The target is bacterioferritin from Methanosarcina.

Target sequence: MKGDQKLIDCLNARLADELAAINQYFVHAEMCENWNYERLGDVIEKRAVTEMKHAEKLIERILFLEGRPIVSNLSEIRIGDQVPKMHGHDHWAEEGAIKGYNQAIRLATELGDNDTKVLLESLLKEETEHIDWIEAQMDQINQIGIQNYLAQQIRE

Starting binder sequence: MKLSETTVIMAEIMAGIAGNAYGLSKEQIEEFTDLFIEELEKLGISDIDDKYIVLKKVEKEYRRKNR

The predicted pose of the binder on its target:
């Protein structure tokens, strides 16, 4: 089905954010595993895999609309050198994703593309779950301190 | 079994990201990606969770052979 080019461009902008998120979260997970924070590393790795699922769904939708998926244009990636910075950068990435998905949902609604709207709403819900978890981590660090927080991340 | 266009695109993305994080050269990433796609074709895998399991398996074998 031939889609509106503005919607295809918007979906490719969401894809650029997703590809950046996959890279950022995968690197953060690998760094946590290298430090033997295995519990934290496993959770971040699973989040990276979720973003891979988001990218796949966006690619499929772009192709259905007879658009070209752009996989070489990644949005900004921010790597933290310590766990609190990783959570800060990941929070920033999820805020950007939520903003971008809300904008995309508005466009899909204006164009009357309800199937794209429903897809984007499902992705937005998962990004909201991700930011909620990240905020809980940042709150835990503030409440129990970074050393106690990290001690809980060494064990699976 | 032939993989869909989306599955091939995702396999290339997944292998590229993992390969870069592991410090592979561009040529090694191309080789690693081909091995990953080959294994996905053999197994008829389309689900991302299963692709990720295969990625980890192929990555282990590739690194062992190229040490």
């Amino acid at each position: 089905m031939k889609g509106d080019q503005k919607l295809i461009d918007c979906l490719n902008a969401r894809l650029a954010d997703e590809l950046a998120a996959i890279n950022q979260y995968f690197v953060h997970a690998e760094m946590c595993e290298n430090w033997n924070y295995e519990r934290l590393g496993d959770v971040i790795e699973k989040r990276a895999v979720t973003e891979m699922k988001h990218a796949e769904k966006l690619i499929e939708r772009i192709l259905f609309l007879e658009g070209r998926p752009i996989v070489s244009n990644l949005s900004e990636i921010r790597i933290g050198d310590q766990v609190p910075k990783m959570h800060g950068h990941d929070h920033w990435a999820e805020e950007g994703a939520i903003k971008g998905y809300n904008q995309a949902i508005r466009l899909a609604t204006e164009l009357g593309d309800n199937d794209t709207k429903v897809l984007l709403e499902s992705l937005l819900k998962e990004e909201t779950e991700h930011i909620d978890w990240i905020e809980a981590q940042m709150d835990q660090i503030n409440q129990i301190g970074i050393q106690n927080y990290l001690a809980q991340q060494i064990r699976e | 079994m032939k993989l869909s266009e989306t599955t091939v695109i995702m396999a290339e993305i997944m292998a590229g990201i993992a390969g870069n994080a592991y410090g592979l050269s561009k040529e090694q990433i191309e080789e690693f990606t081909d091995l990953f796609i080959e294994e996905l074709e053999k197994l008829g895998i389309s689900d991302i969770d299963d692709k990720y399991i295969v990625l980890k398996k192929v990555e282990k074998e590739y690194r062992r052979k190229n040490r």

All structures and effects on binding described here are computed predictions, not measurements.

## Mutant 1: position 8

The starting design is the first reference, and the change is V to L at position 8, a binder helix 1 residue with no persistent target contact. Predicted affinity is essentially unchanged, so valine stays. Leucine does not engage the target either, which probably explains why its extra bulk matters little.

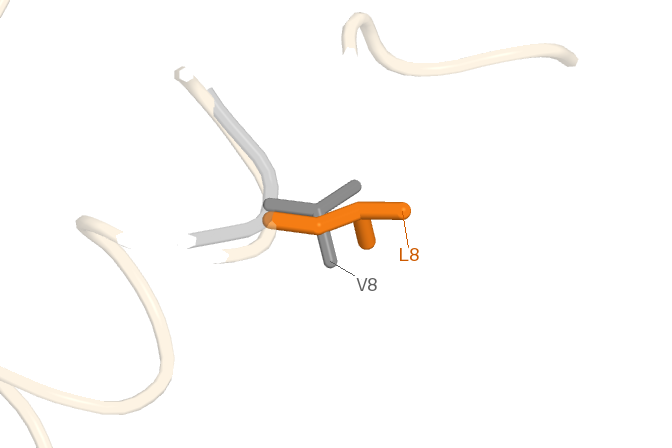
V to L at binder position 8, with the old side chain gray and the new one orange; target residues, blue in other close-ups, are too distant to be drawn. These views use one predicted model apiece and draw its polar contacts as dashes; a bond that most other predictions lack is treated as absent in the text.

## Mutant 2: position 2

K to H at position 2 alters a binder loop residue that has no regular partner on the target. The calculation is indifferent to the change, and it is not adopted. Histidine also stays clear of the target, suggesting that this side chain contributes little to the interface.

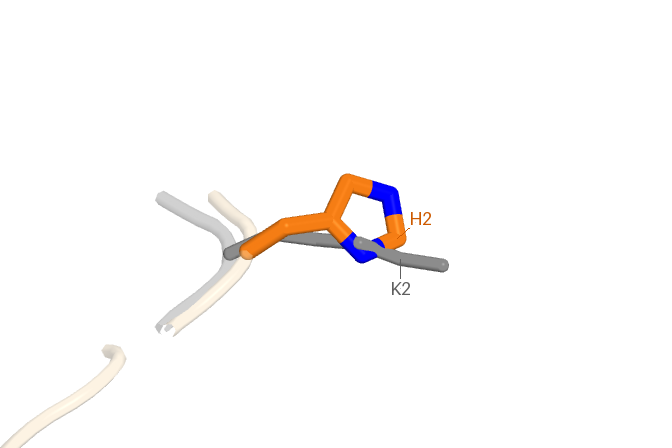
K to H at binder position 2, with no target residue near enough to show.

## Mutant 3: position 17

I to L at position 17 replaces a helix 1 side chain that rests against target I22, N23 and F26. Predicted affinity decreases sharply, and the reference stands. Leucine still meets target I22 and N23 but loses F26, as do binder A18 and Y22, while binder T6 gains target I59. Moving the branch one carbon away from the backbone appears to disturb how the helix fits around the aromatic ring.

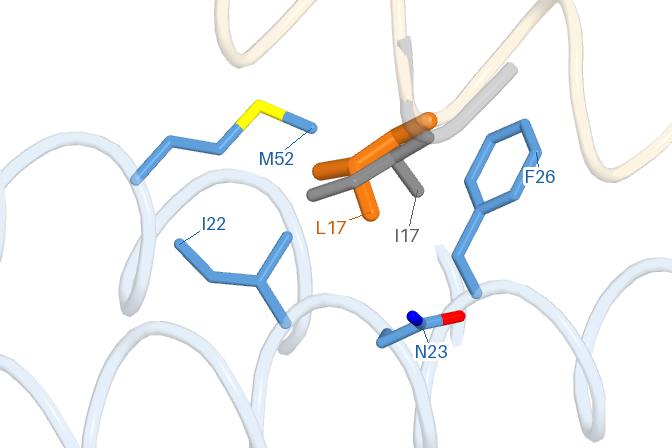
I to L at binder position 17, with target I22, N23, F26 and M52.

## Mutant 4: positions 17 and 49

This mutant combines I to T at position 17 with D to Y at position 49. In the reference, binder I17 touches target I22, N23 and F26, and binder D49 in helix 3 forms a salt bridge with target K53. The pair is disfavored by the calculation and dropped.

Threonine keeps the isoleucine's partners, whereas tyrosine trades the salt bridge for contact with target V49. Binder T6 gains target I59, and binder I48 exchanges target E56 for M52. The cost could come from a hydroxyl in a largely nonpolar site, the lost charge pair, or both.

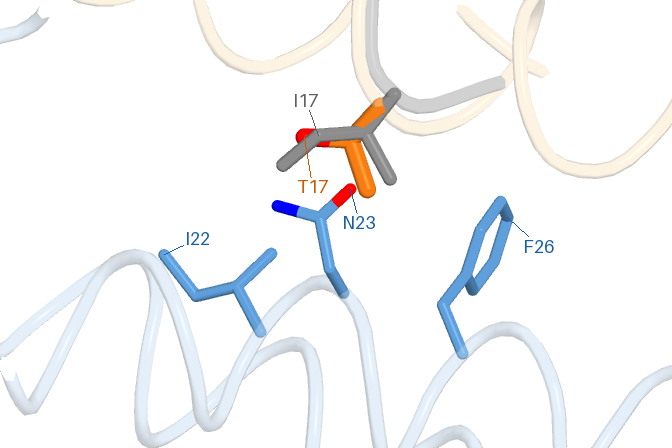
I to T at binder position 17, with target I22, N23 and F26.

## Mutant 5: position 56

K to A at position 56 removes a helix 3 lysine that forms salt bridges with target E30 and E45. The mutant is expected to be a much weaker binder, and lysine is retained. No reliable arrangement of the complex emerges, so the new contacts are unknown. Plausibly, the positive charge helps to position helix 3 against these acidic residues.

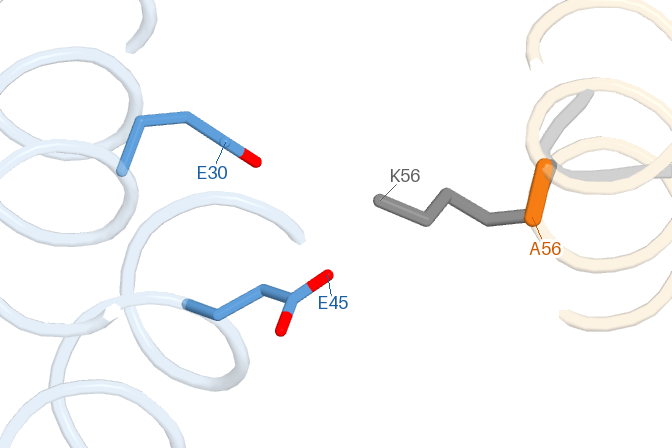
K to A at binder position 56, with target E30 and E45.

## Mutant 6: positions 14 and 56

M to Y at position 14 accompanies K to R at position 56. Binder M14, in helix 1, lies against target M52, while binder K56 pairs with target E30 and E45. The combination is far inferior by the score, and neither change is kept. The binder's placement is too uncertain for contacts to be assigned. A rigid ring may not fit where methionine did, or arginine may present its charge in an unsuitable geometry, but these effects cannot be separated.

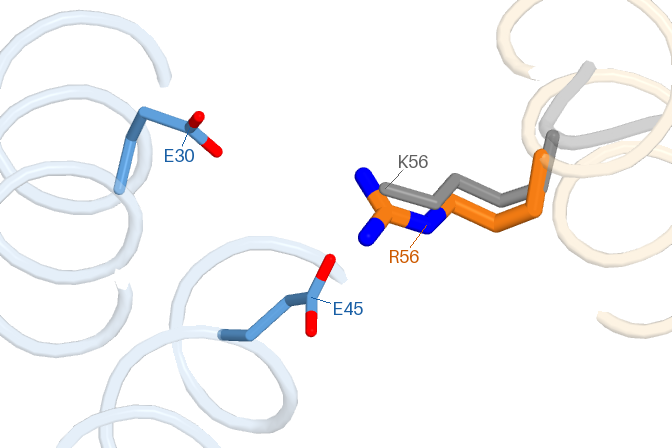
K to R at binder position 56, with target E30 and E45.

## Mutant 7: position 5

E to G at position 5 removes a side chain that touches target L63 from early in helix 1. The calculation strongly disfavors this mutant, leaving the reference in place. Glycine has no lasting target contact, binder A18 loses target F26, and binder K56 loses its bridge to target E30. Both the missing side chain and glycine's low helix propensity may loosen the fit.

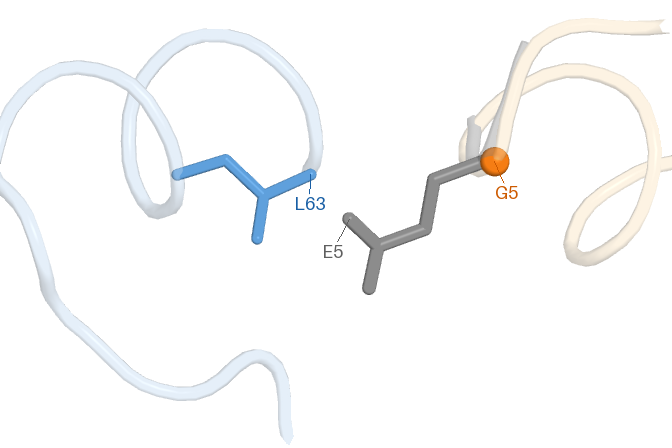
E to G at binder position 5, with target L63.

## Mutant 8: position 5

E to K at position 5 reverses the charge of the same glutamate beside target L63. A large decrease in predicted affinity follows, and glutamate stays. Lysine does not maintain the contact, although the rest of the interface is preserved. Since lysine suits helices, flexibility alone is unlikely to explain both results here. Their shared loss of target L63, or of the negative charge, is a more plausible cause.

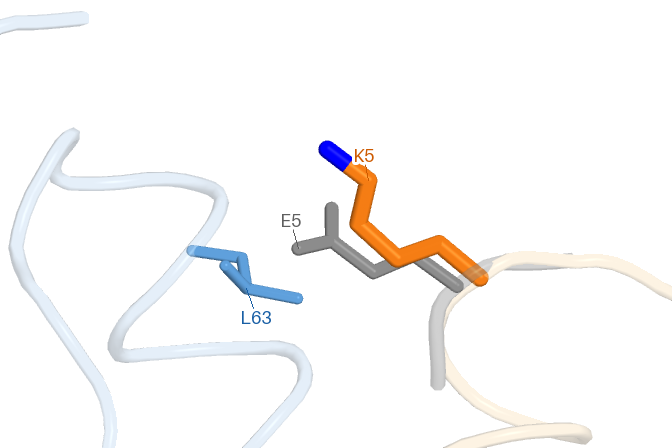
E to K at binder position 5, with target L63.

## Mutant 9: position 9

I to L at position 9 reshapes a helix 1 residue in contact with target I59. The mutant is markedly inferior by the score and is discarded. Leucine retains target I59 and also reaches V71, while the distant bridge from binder K56 to target E30 disappears. The local contacts do not explain so large a loss, though a subtle shift of the whole binder might.

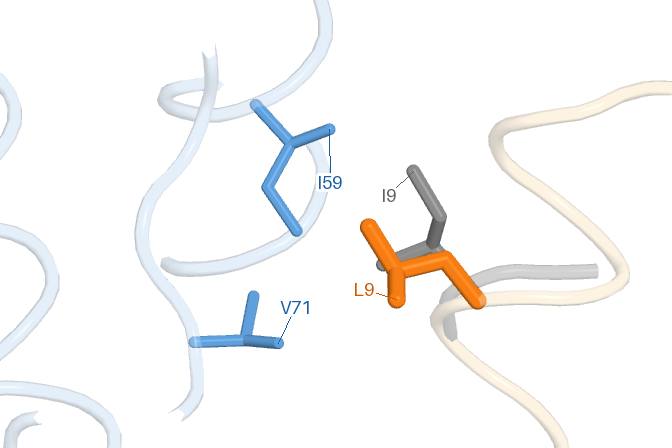
I to L at binder position 9, with target I59 and V71.

## Mutant 10: position 13

I to Y at position 13 affects the middle of helix 1, where isoleucine meets target L19 and V71. Much weaker binding is expected, so isoleucine remains. The calculation cannot settle on how this mutant sits on the target. Tyrosine's long, polar-tipped side chain is probably a poor match for a site that accommodates a compact aliphatic group.

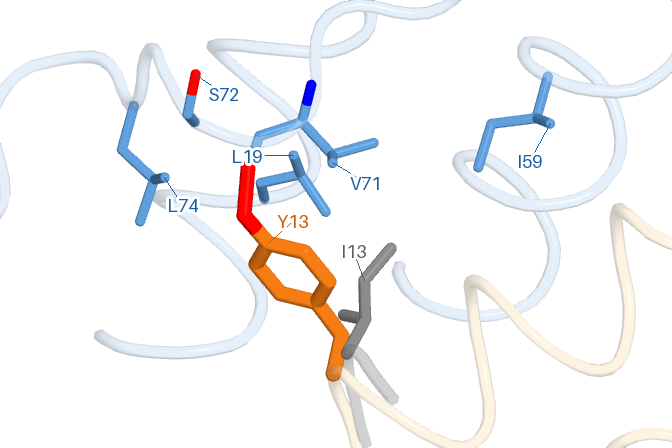
I to Y at binder position 13, with target L19, I59, V71, S72 and L74.

## Mutant 11: position 10

M to R at position 10 replaces a helix 1 methionine lying across target M52, A55 and E56. Predicted affinity decreases greatly, and the change is rejected. The modelled complex is too uncertain to interpret in detail. Although target E56 offers an opposite charge, arginine would likely have to bury its bulky, charged end against a mostly nonpolar surface.

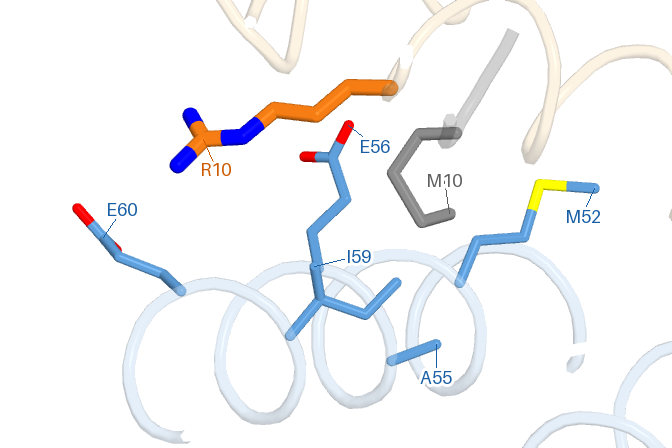
M to R at binder position 10, with target M52, A55, E56, I59 and E60.

## Mutant 12: position 17

I to V at position 17 shortens the side chain facing target I22, N23 and F26. This mutant is favored by the calculation and becomes the reference. Valine preserves those contacts, and binder Y22 now reaches target E30. Like isoleucine and threonine, which also keep target F26, valine branches at the beta carbon, whereas leucine does not. That shape in a smaller, nonpolar residue may let the helix settle more closely.

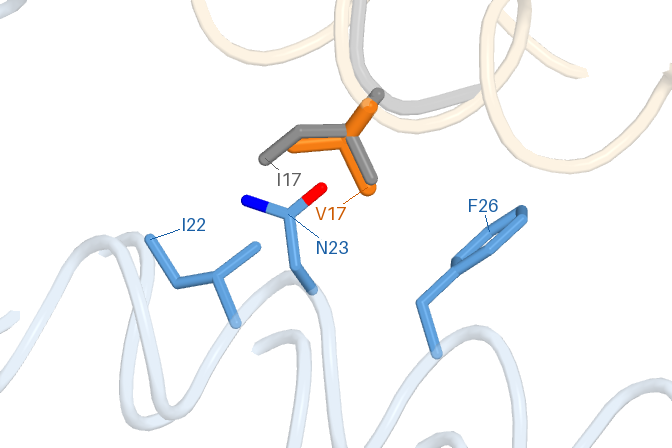
I to V at binder position 17, with target I22, N23 and F26.

## Mutant 13: positions 42 and 59

K to R at position 42 in helix 2 and E to T at position 59 in helix 3 are made together on the V17 reference. Neither original residue consistently touches the target. Predicted affinity increases, and both changes are carried forward. The new residues also lack target partners, so contacts do not explain the gain. An effect on the binder's fold or net charge is possible, but neither change can be credited alone.

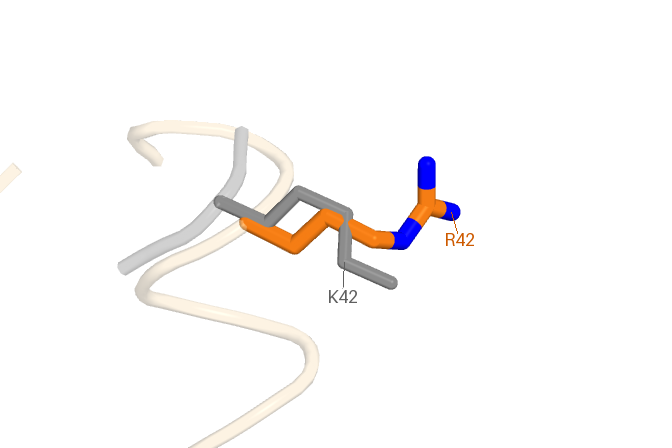
K to R at binder position 42, with no target residue close enough to draw.

## Mutant 14: position 51

K to M at position 51 replaces a helix 3 lysine that forms a salt bridge with target E56. The mutant is superior by the score and takes over as the reference. Methionine gives up the bridge without finding another partner, so the contacts leave the result unexplained. The charge pair may have barely repaid the cost of shedding water, or methionine may suit the binder's own structure better.

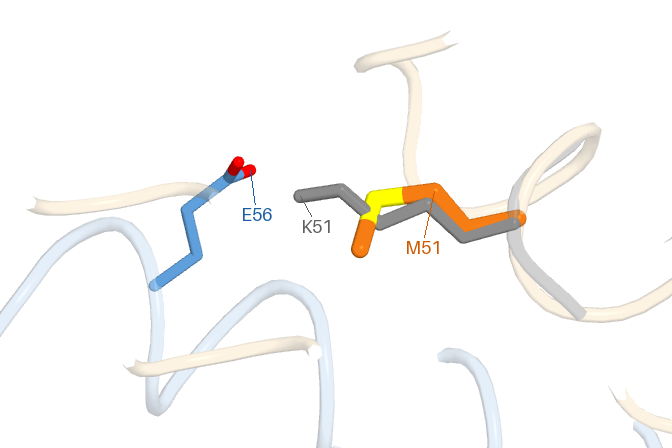
K to M at binder position 51, with target E56.

## Mutant 15: position 49

D to W at position 49 substitutes a large aromatic residue for the aspartate paired with target K53. The mutant is expected to be a weaker binder and is not kept. Tryptophan lies against target K46 and V49, and binder A21 gains target V27. However, the salt bridge is lost, along with the hydrogen bond from binder Y22 to target E30. Binder E5 and Y52 also part from target L63 and F26, respectively. As may be true in mutant 4, an aromatic contact seems a poor exchange for this charge pair.

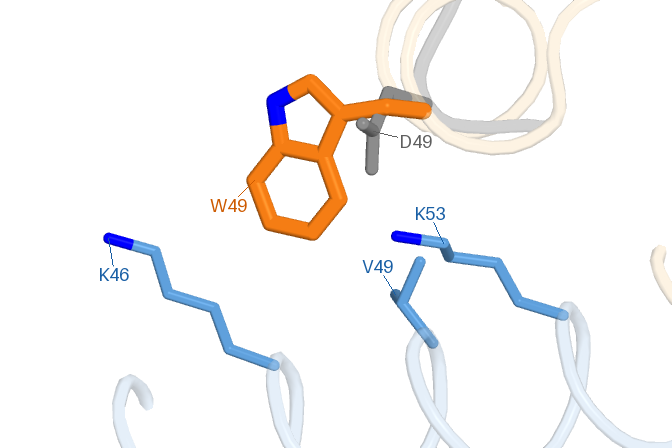
D to W at binder position 49, with target K46, V49 and K53.

## Mutant 16: position 10

M to Y at position 10 puts a ring where methionine contacts target M52, A55 and E56. It is heavily disfavored by the calculation, and methionine is retained. Tyrosine touches target E56 and I59 and hydrogen bonds to the E56 backbone, but leaves M52 and A55. Binder E5, T6 and I9 lose target L63, E60 and I59, respectively, while binder R63 gains a salt bridge to target E30. The ring probably pries the start of helix 1 away, at a cost the new polar contacts cannot offset.

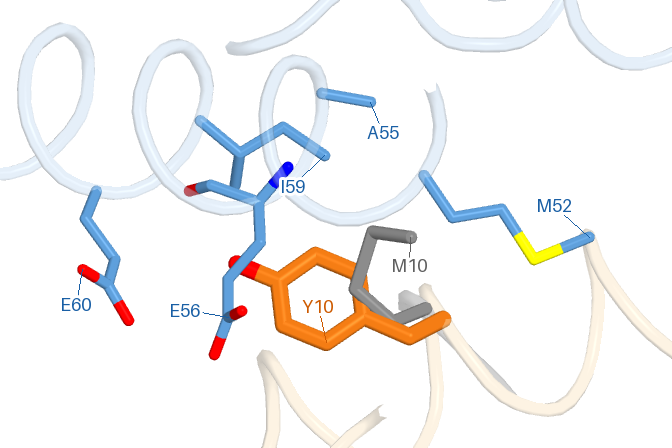
M to Y at binder position 10, with target M52, A55, E56, I59 and E60.

## Mutant 17: position 44

G to K at position 44 adds a side chain to a binder loop residue without sustained target contact. The mutant is comparable to the reference by the score, so glycine stays. Lysine finds no partner on the target and presumably remains exposed to solvent.

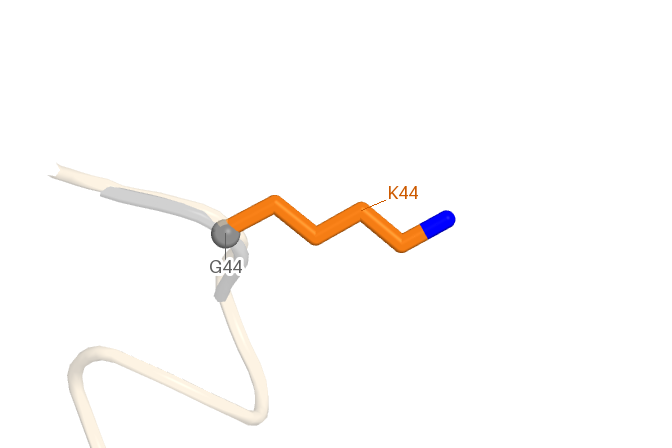
G to K at binder position 44, with no target residue within drawing range.

## Mutant 18: positions 10 and 17

M to N at position 10 is paired with V to W at position 17. Binder M10 contacts target M52, A55 and E56, and binder V17 contacts target I22, N23 and F26. Predicted affinity decreases steeply, and the reference is unchanged. No dependable binding geometry is obtained. Asparagine may be too short and polar for its site, and tryptophan too large for its own, but their individual effects are unresolved.

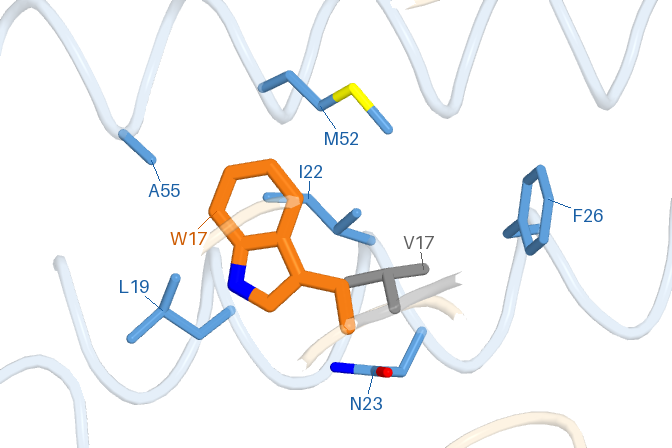
V to W at binder position 17, with target L19, I22, N23, F26, M52 and A55.

## Final design and target preferences

The best design is mutant 14, which carries I to V at position 17, K to R at position 42, K to M at position 51 and E to T at position 59. Its interface is modelled with confidence, and its predicted affinity is far above that of the starting design.

Final binder sequence: MKLSETTVIMAEIMAGVAGNAYGLSKEQIEEFTDLFIEELERLGISDIDDMYIVLKKVTKEYRRKNR

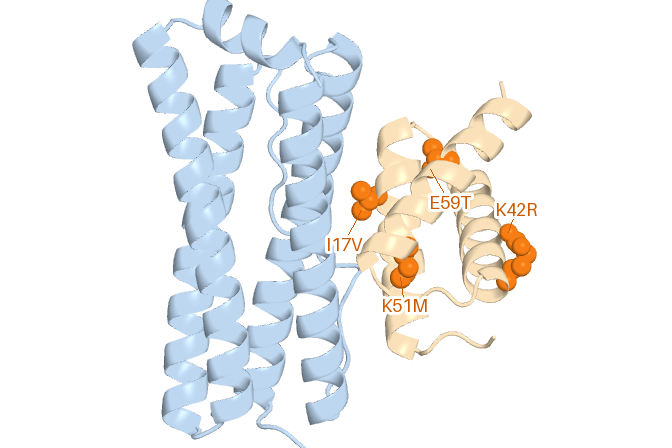
The final complex, with the target pale blue, the binder pale orange and the side chains that differ from the start as orange spheres.

The predictions favor a closely fitted, nonpolar face on binder helix 1. This places I9 against target I59, M10 against target M52, A55 and E56, and I13 against target L19 and V71. Position 17 prefers a small, beta-branched hydrophobic residue, with valine the best of those tried, and glutamate is preferred at position 5 beside target L63. Binder M14 touches target M52, and binder A18, A21, Y22 and Y52 surround target F26, although none of these is tested alone.

Among polar contacts, the calculation favors keeping binder D49 opposite target K53 and binder K56 opposite target E45. Binder Y22 and Y52 add hydrogen bonds to target E30 and E45, respectively, whereas the salt bridge from binder position 51 is dispensable. The predictions argue against aromatic residues at binder positions 10, 13 and 49, arginine at 10, glycine or lysine at 5, alanine at 56, and even the seemingly conservative leucine at 9 or 17.